# A nanobody against a Eubacteriales phosphoesterase

Target, a phosphoesterase from Eubacteriales: MDGSQIYCVHDRGVEGGIMMKLIVFSDSHRRNSSDMLVIIDEEKPDAVLHLGDVVDDADDIRSVYPDLKVYNVRGNNDYGWRAQDVQDNLIVCAGQVKLFLTHGHLYGVRRNTKALAAAARRHDCQMALYGHTHEAEIDRDGGILIANPGSISLPYVAAPPSYLRLVIEETDIQPEIIYLDQKR

Starting nanobody, numbered sequentially along the chain: EVQLVESGGGVVQPGRSLRLSCAASGFTSTDYVDHWVRQAPGKGLEWIGNINGNGFTLYNPSLKSLVTISRDDSTNTLYLQMNSLRAEDTAIYYCARRVRNDEEEDDELILYWGKGTLVTVSS

All structures and binding outcomes here are computed predictions, not measurements.

## CDR3 beside the target's Glu135 and Tyr156

Trial 1 makes the change R98I in the binder's CDR3 loop. The variant's predicted grip on the target loosens sharply. Arg98 forms a salt bridge with the target's Glu135 and rests against its Tyr156, whereas the isoleucine variant has no reliably modelled position on the target. A short, uncharged side chain presumably cannot replace that charge pairing.

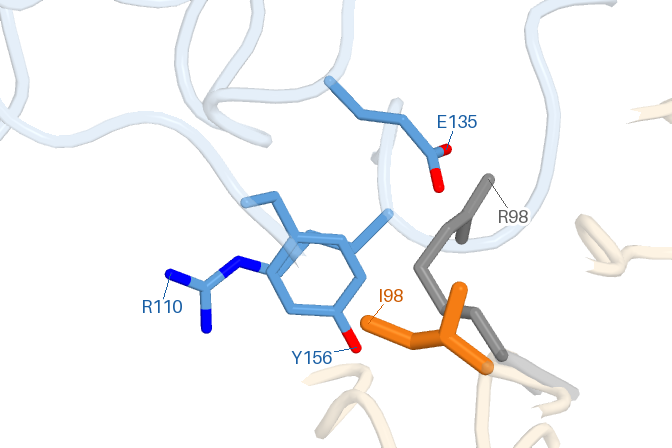
R98I, laid onto the earlier pose, with the old side chain gray, the new one orange, and target residues Arg110, Glu135 and Tyr156 blue. Dashes in these pictures mark polar contacts in a single prediction; a bond that most other predictions lack is treated as absent in the text.

Trial 2 combines E108T and L109M. The modelled bond with the target is stronger than in the starting design, and both changes are kept. Binder position 108 still only grazes the target's Arg110, and Met109, like leucine, lies against the target's Arg110, Thr133 and Tyr156. Elsewhere, the binder's Asp31 gains a hydrogen bond to the target's Asn112. Flexible methionine may fit this surface better, but its contribution is not isolated.

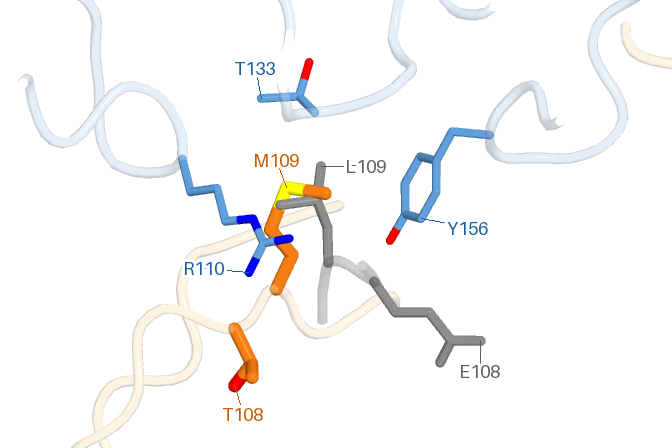
L109M and E108T, with target residues Arg110, Thr133 and Tyr156.

## CDR1 and its neighboring loops

Trial 3 introduces V33L and H35F in CDR1, with D102L and T108H in CDR3. The model reports severely impaired binding, with no dependable arrangement of the complex. Beforehand, the binder's Val33 and His35 both touch the target's Glu135, while the CDR3 positions make only glancing contact. Phenylalanine cannot supply histidine's hydrogen bond to Glu135, one plausible cause among several.

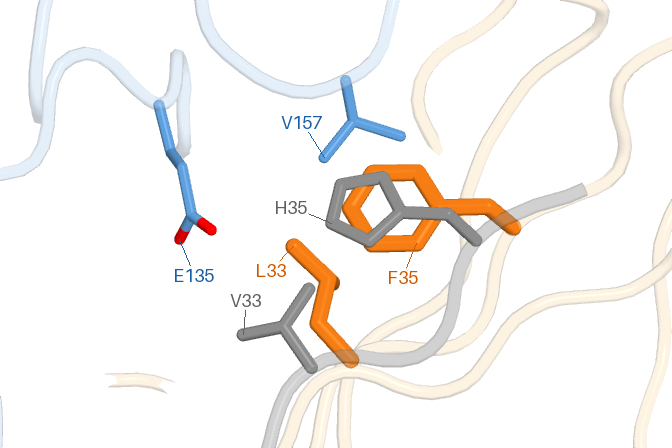
H35F and V33L, with target residues Glu135 and Val157.

Trial 4 makes D31G, R98A, M109I and L111I. This variant is predicted to be a far weaker binder than the best design so far, and it cannot be placed with confidence. Glycine lacks the side chain that bonds to the target's Asn112. Alanine can reproduce neither arginine's salt bridge to the target's Glu135 nor its hydrogen bond to the target's Arg110 backbone. Trial 1 makes position 98 a suspect, although the isoleucines could also disturb packing.

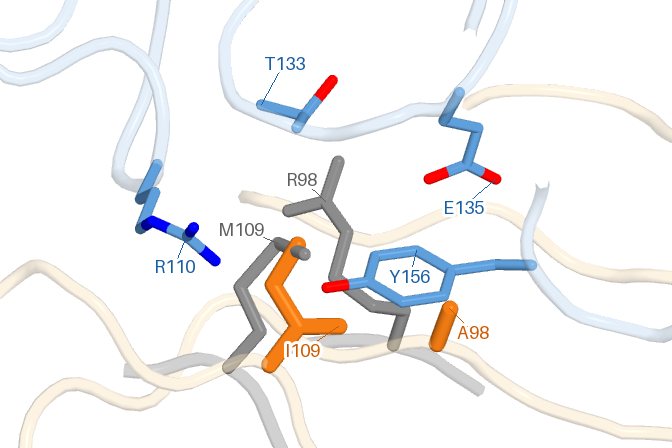
M109I and R98A, with target residues Arg110, Thr133, Glu135 and Tyr156.

Trial 5 brings together D31E, N52H, R98L and M109N. According to the prediction, they make the binder much worse at holding the target, and again no convincing complex emerges. Losing Arg98 may be enough. However, the binder also gives up Met109 and CDR2's Asn52, which hydrogen-bonds to the target's Glu137 and Asp139.

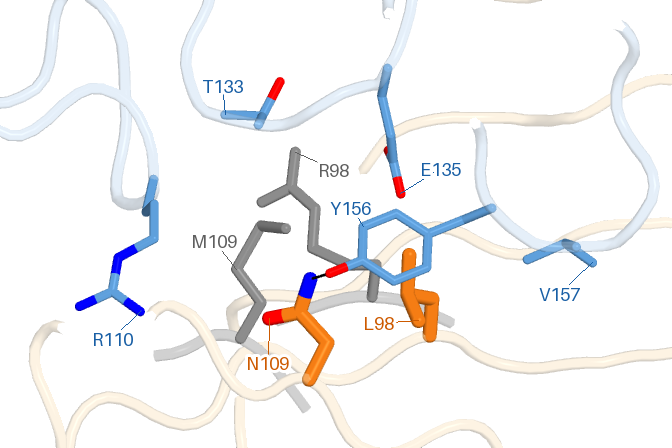
R98L and M109N, with target residues Arg110, Thr133, Glu135, Tyr156 and Val157.

## Along the target's acidic stretch

Trial 6 joins F56I in CDR2 to D102P, E104S and D106E in CDR3. Together they are expected to make a tighter binder than the best design so far, and all are carried forward. Phe56 sits against the target's Asp139, whereas Ile56 only brushes it and neighboring Ile138. The new CDR3 residues lightly touch the target's Arg111.

Contacts also shift elsewhere. The binder's Arg98 gains a salt bridge to the target's Glu137, while its Asn52 and Arg100 gain hydrogen bonds to the target's Ile138 backbone and Tyr130, respectively. Its Asp31 lets go of the target's Asn112, and its Val33 eases off the target's Glu135. The benefit may come from this rearrangement, which cannot be assigned to one change.

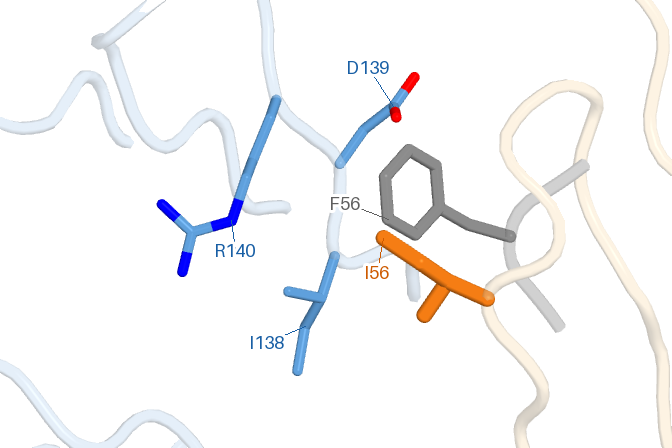
F56I, with target residues Ile138, Asp139 and Arg140.

Trial 7 makes V33A alone. The computed grip on the target tightens, and alanine is retained. Valine skims the target's Glu135 and Glu137, and alanine skims only Glu135, so these contacts do not explain the gain. A smaller side chain may leave more room around the glutamates.

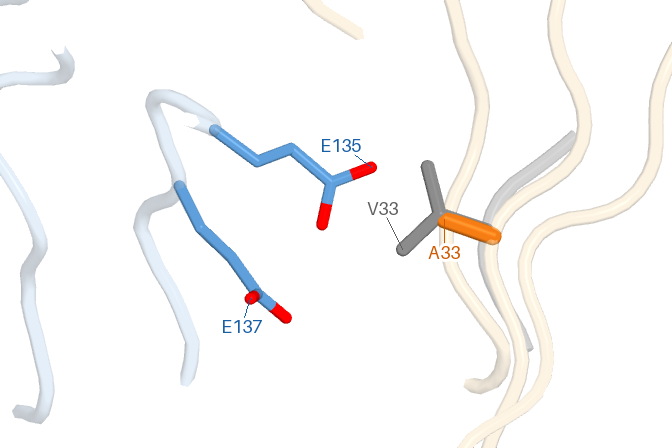
V33A, with target residues Glu135 and Glu137.

## The middle and far end of CDR3

Trial 8 tests E103N. The predicted bond with the target is about as strong as in the best design so far, and Glu103 stays. Neither side chain keeps a lasting contact with the target, so the charge here seems to matter little.

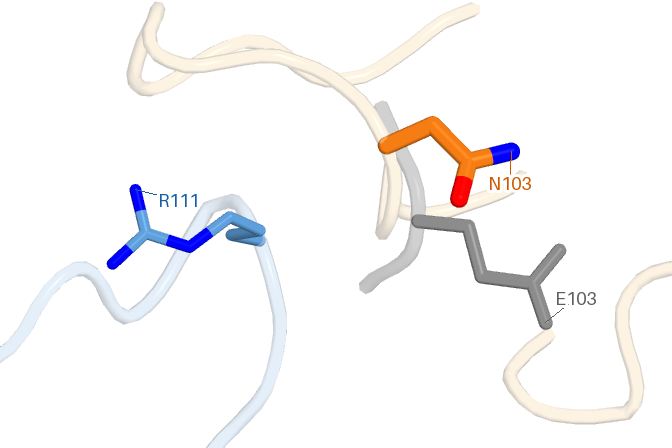
E103N, with target residue Arg111.

Trial 9 tests L111F. The model indicates impaired binding. Leucine lies against the target's Val157, and phenylalanine reaches its Tyr156 as well, but the binder's Arg98 loses its own contact with that tyrosine. The larger ring may displace a more useful interaction than it adds.

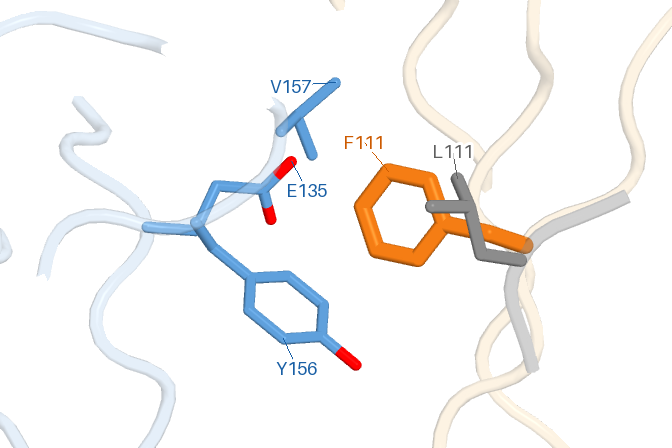
L111F, with target residues Glu135, Tyr156 and Val157.

Trial 10 makes M109Q. The variant is computed to be a weaker binder than the best design so far. Glutamine keeps methionine's contacts with the target's Arg110 and Thr133 but loses Tyr156. The side chains are similar in length, which suggests that the aromatic ring prefers a nonpolar thioether to a polar amide.

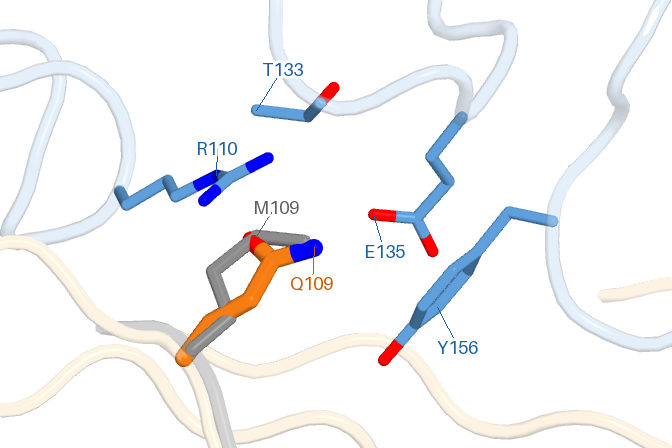
M109Q, with target residues Arg110, Thr133, Glu135 and Tyr156.

## Across CDR2 and CDR3

Trial 11 restores two starting residues through I56F and M109L. By the prediction, the binder becomes worse at holding the target. Phe56 presses more closely on the target's Ile138 and Asp139, and Leu109 keeps the same partners as methionine. The contacts offer no clear reason for the decline, and either change could be responsible.

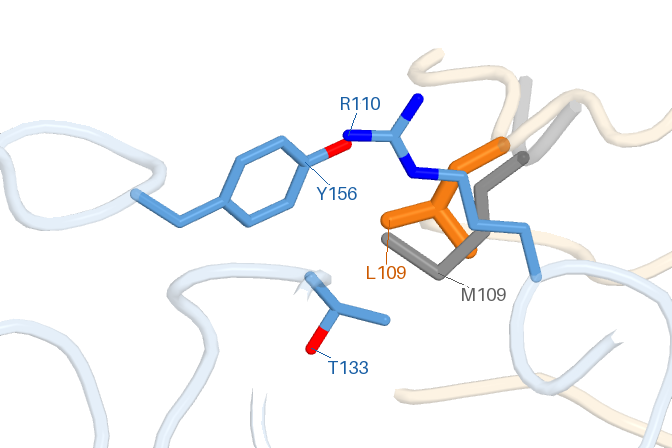
M109L, with target residues Arg110, Thr133 and Tyr156.

Trial 12 combines A33K, G53S, P102D and M109L. The expected result is a far looser binder than the best design so far. Lys33 forms salt bridges with the target's Glu135 and Glu137 and a hydrogen bond to its Ala136 backbone. Meanwhile, Asp102 loses proline's backbone hydrogen bond to the target's Arg111, and Leu109 retains only the target's Thr133. Binder position 53 has no steady contact either way. The binder's Trp47, Asn52 and Asn60 also lose contacts, and the new charge pairs apparently cannot offset these scattered losses.

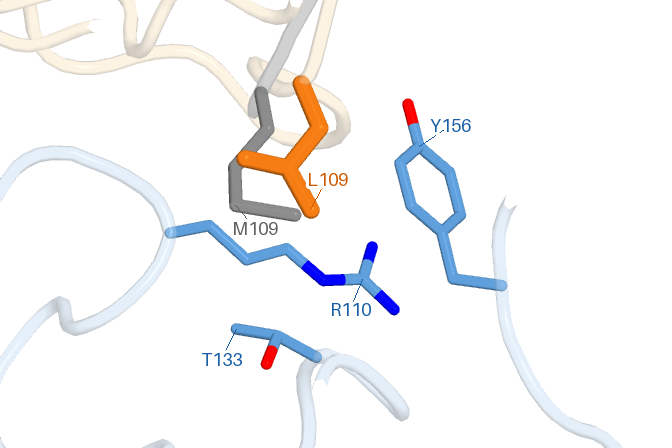
M109L, with target residues Arg110, Thr133 and Tyr156.

Trial 13 makes I56L, R98N, S104N and D107N. The modelled grip loosens greatly. Asn98 still touches the target's Tyr156, but offers only a hydrogen bond to its Glu135 in place of salt bridges to Glu135 and Glu137. Binder positions 104 and 107 release the target's Arg111, while Leu56 settles against the target's Asp139. The result fits a need for arginine at 98, though the other changes may share the cost.

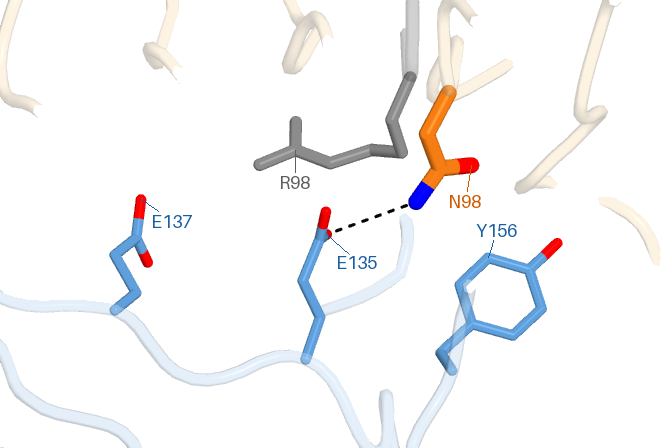
R98N, with target residues Glu135, Glu137 and Tyr156.

Trial 14 tests L58K in CDR2. The predicted bond is far weaker than in the best design so far. Leucine nestles against the target's Ala136 and Ile177, while lysine leaves Ala136 and lies along Ile177 and Tyr179. Placing a charge on this largely nonpolar patch is probably costly.

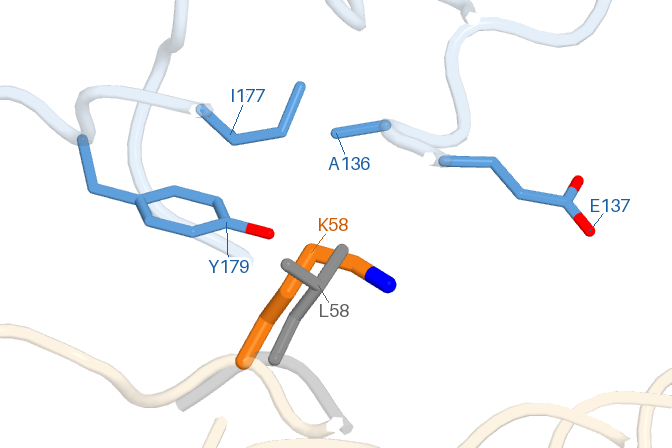
L58K, with target residues Ala136, Glu137, Ile177 and Tyr179.

Trial 15 tests R100H in CDR3. The model shows essentially unaltered binding, and Arg100 stays. Histidine still touches the target's Arg110 and Arg111, but lacks arginine's salt bridge to the target's Glu137 and its hydrogen bonds to the target's Tyr130 and Val109 backbone. The binder's Asn52, Asn60 and Arg98 lose contacts too. Its Asp31 may compensate by gaining a salt bridge to the target's Arg111 and a hydrogen bond to neighboring Asn112.

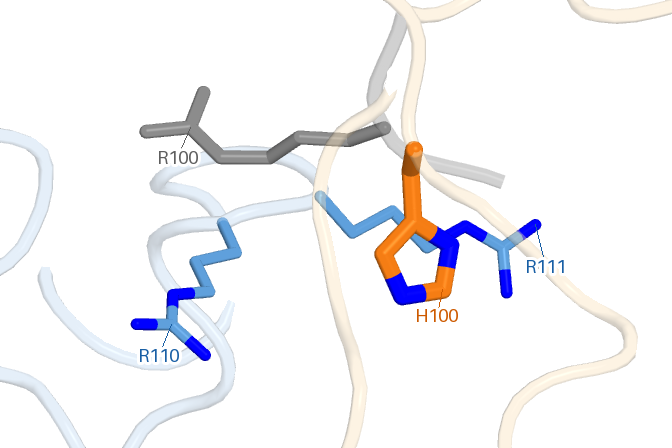
R100H, with the old binder laid onto the new pose beside target residues Arg110 and Arg111.

## The whole interface

The best design overall comes from trial 7 and carries V33A, F56I, D102P, E104S, D106E, E108T and L109M. It is predicted to bind far better than the starting nanobody, through a confidently modelled interface.

Final sequence: EVQLVESGGGVVQPGRSLRLSCAASGFTSTDYADHWVRQAPGKGLEWIGNINGNGITLYNPSLKSLVTISRDDSTNTLYLQMNSLRAEDTAIYYCARRVRNPESEEDTMILYWGKGTLVTVSS

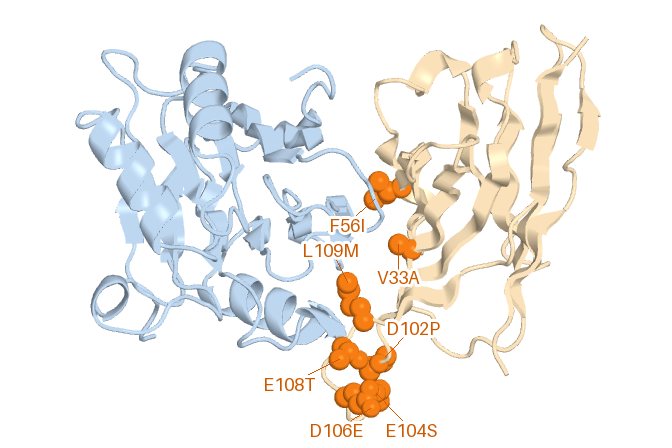
The final complex, with the target pale blue, the binder pale orange, and side chains that differ from the start as orange spheres.

The predictions favor a binder that meets the target's acidic stretch with well-placed polar groups. Arg98 pairs with the target's Glu135 and Glu137, supported by hydrogen bonds from the binder's His35, Asn52 and Asn54. Nearby, small alanine is preferred at position 33.

Around this center, the predictions favor nonpolar side chains: Leu58 on the target's Ala136 and Ile177, Met109 on its Tyr156, and Leu111 on its Val157. The binder's framework residues Trp47, Pro61 and Trp113 extend that packing, though no trial varies them. Binder position 100 tolerates histidine, and 103 tolerates asparagine.

The model disfavors replacing Arg98, or placing lysine at 58, a polar amide at 109 or a bulky ring at 111. Added contacts alone are a poor guide, because a variant can gain them in one place while losing them in another.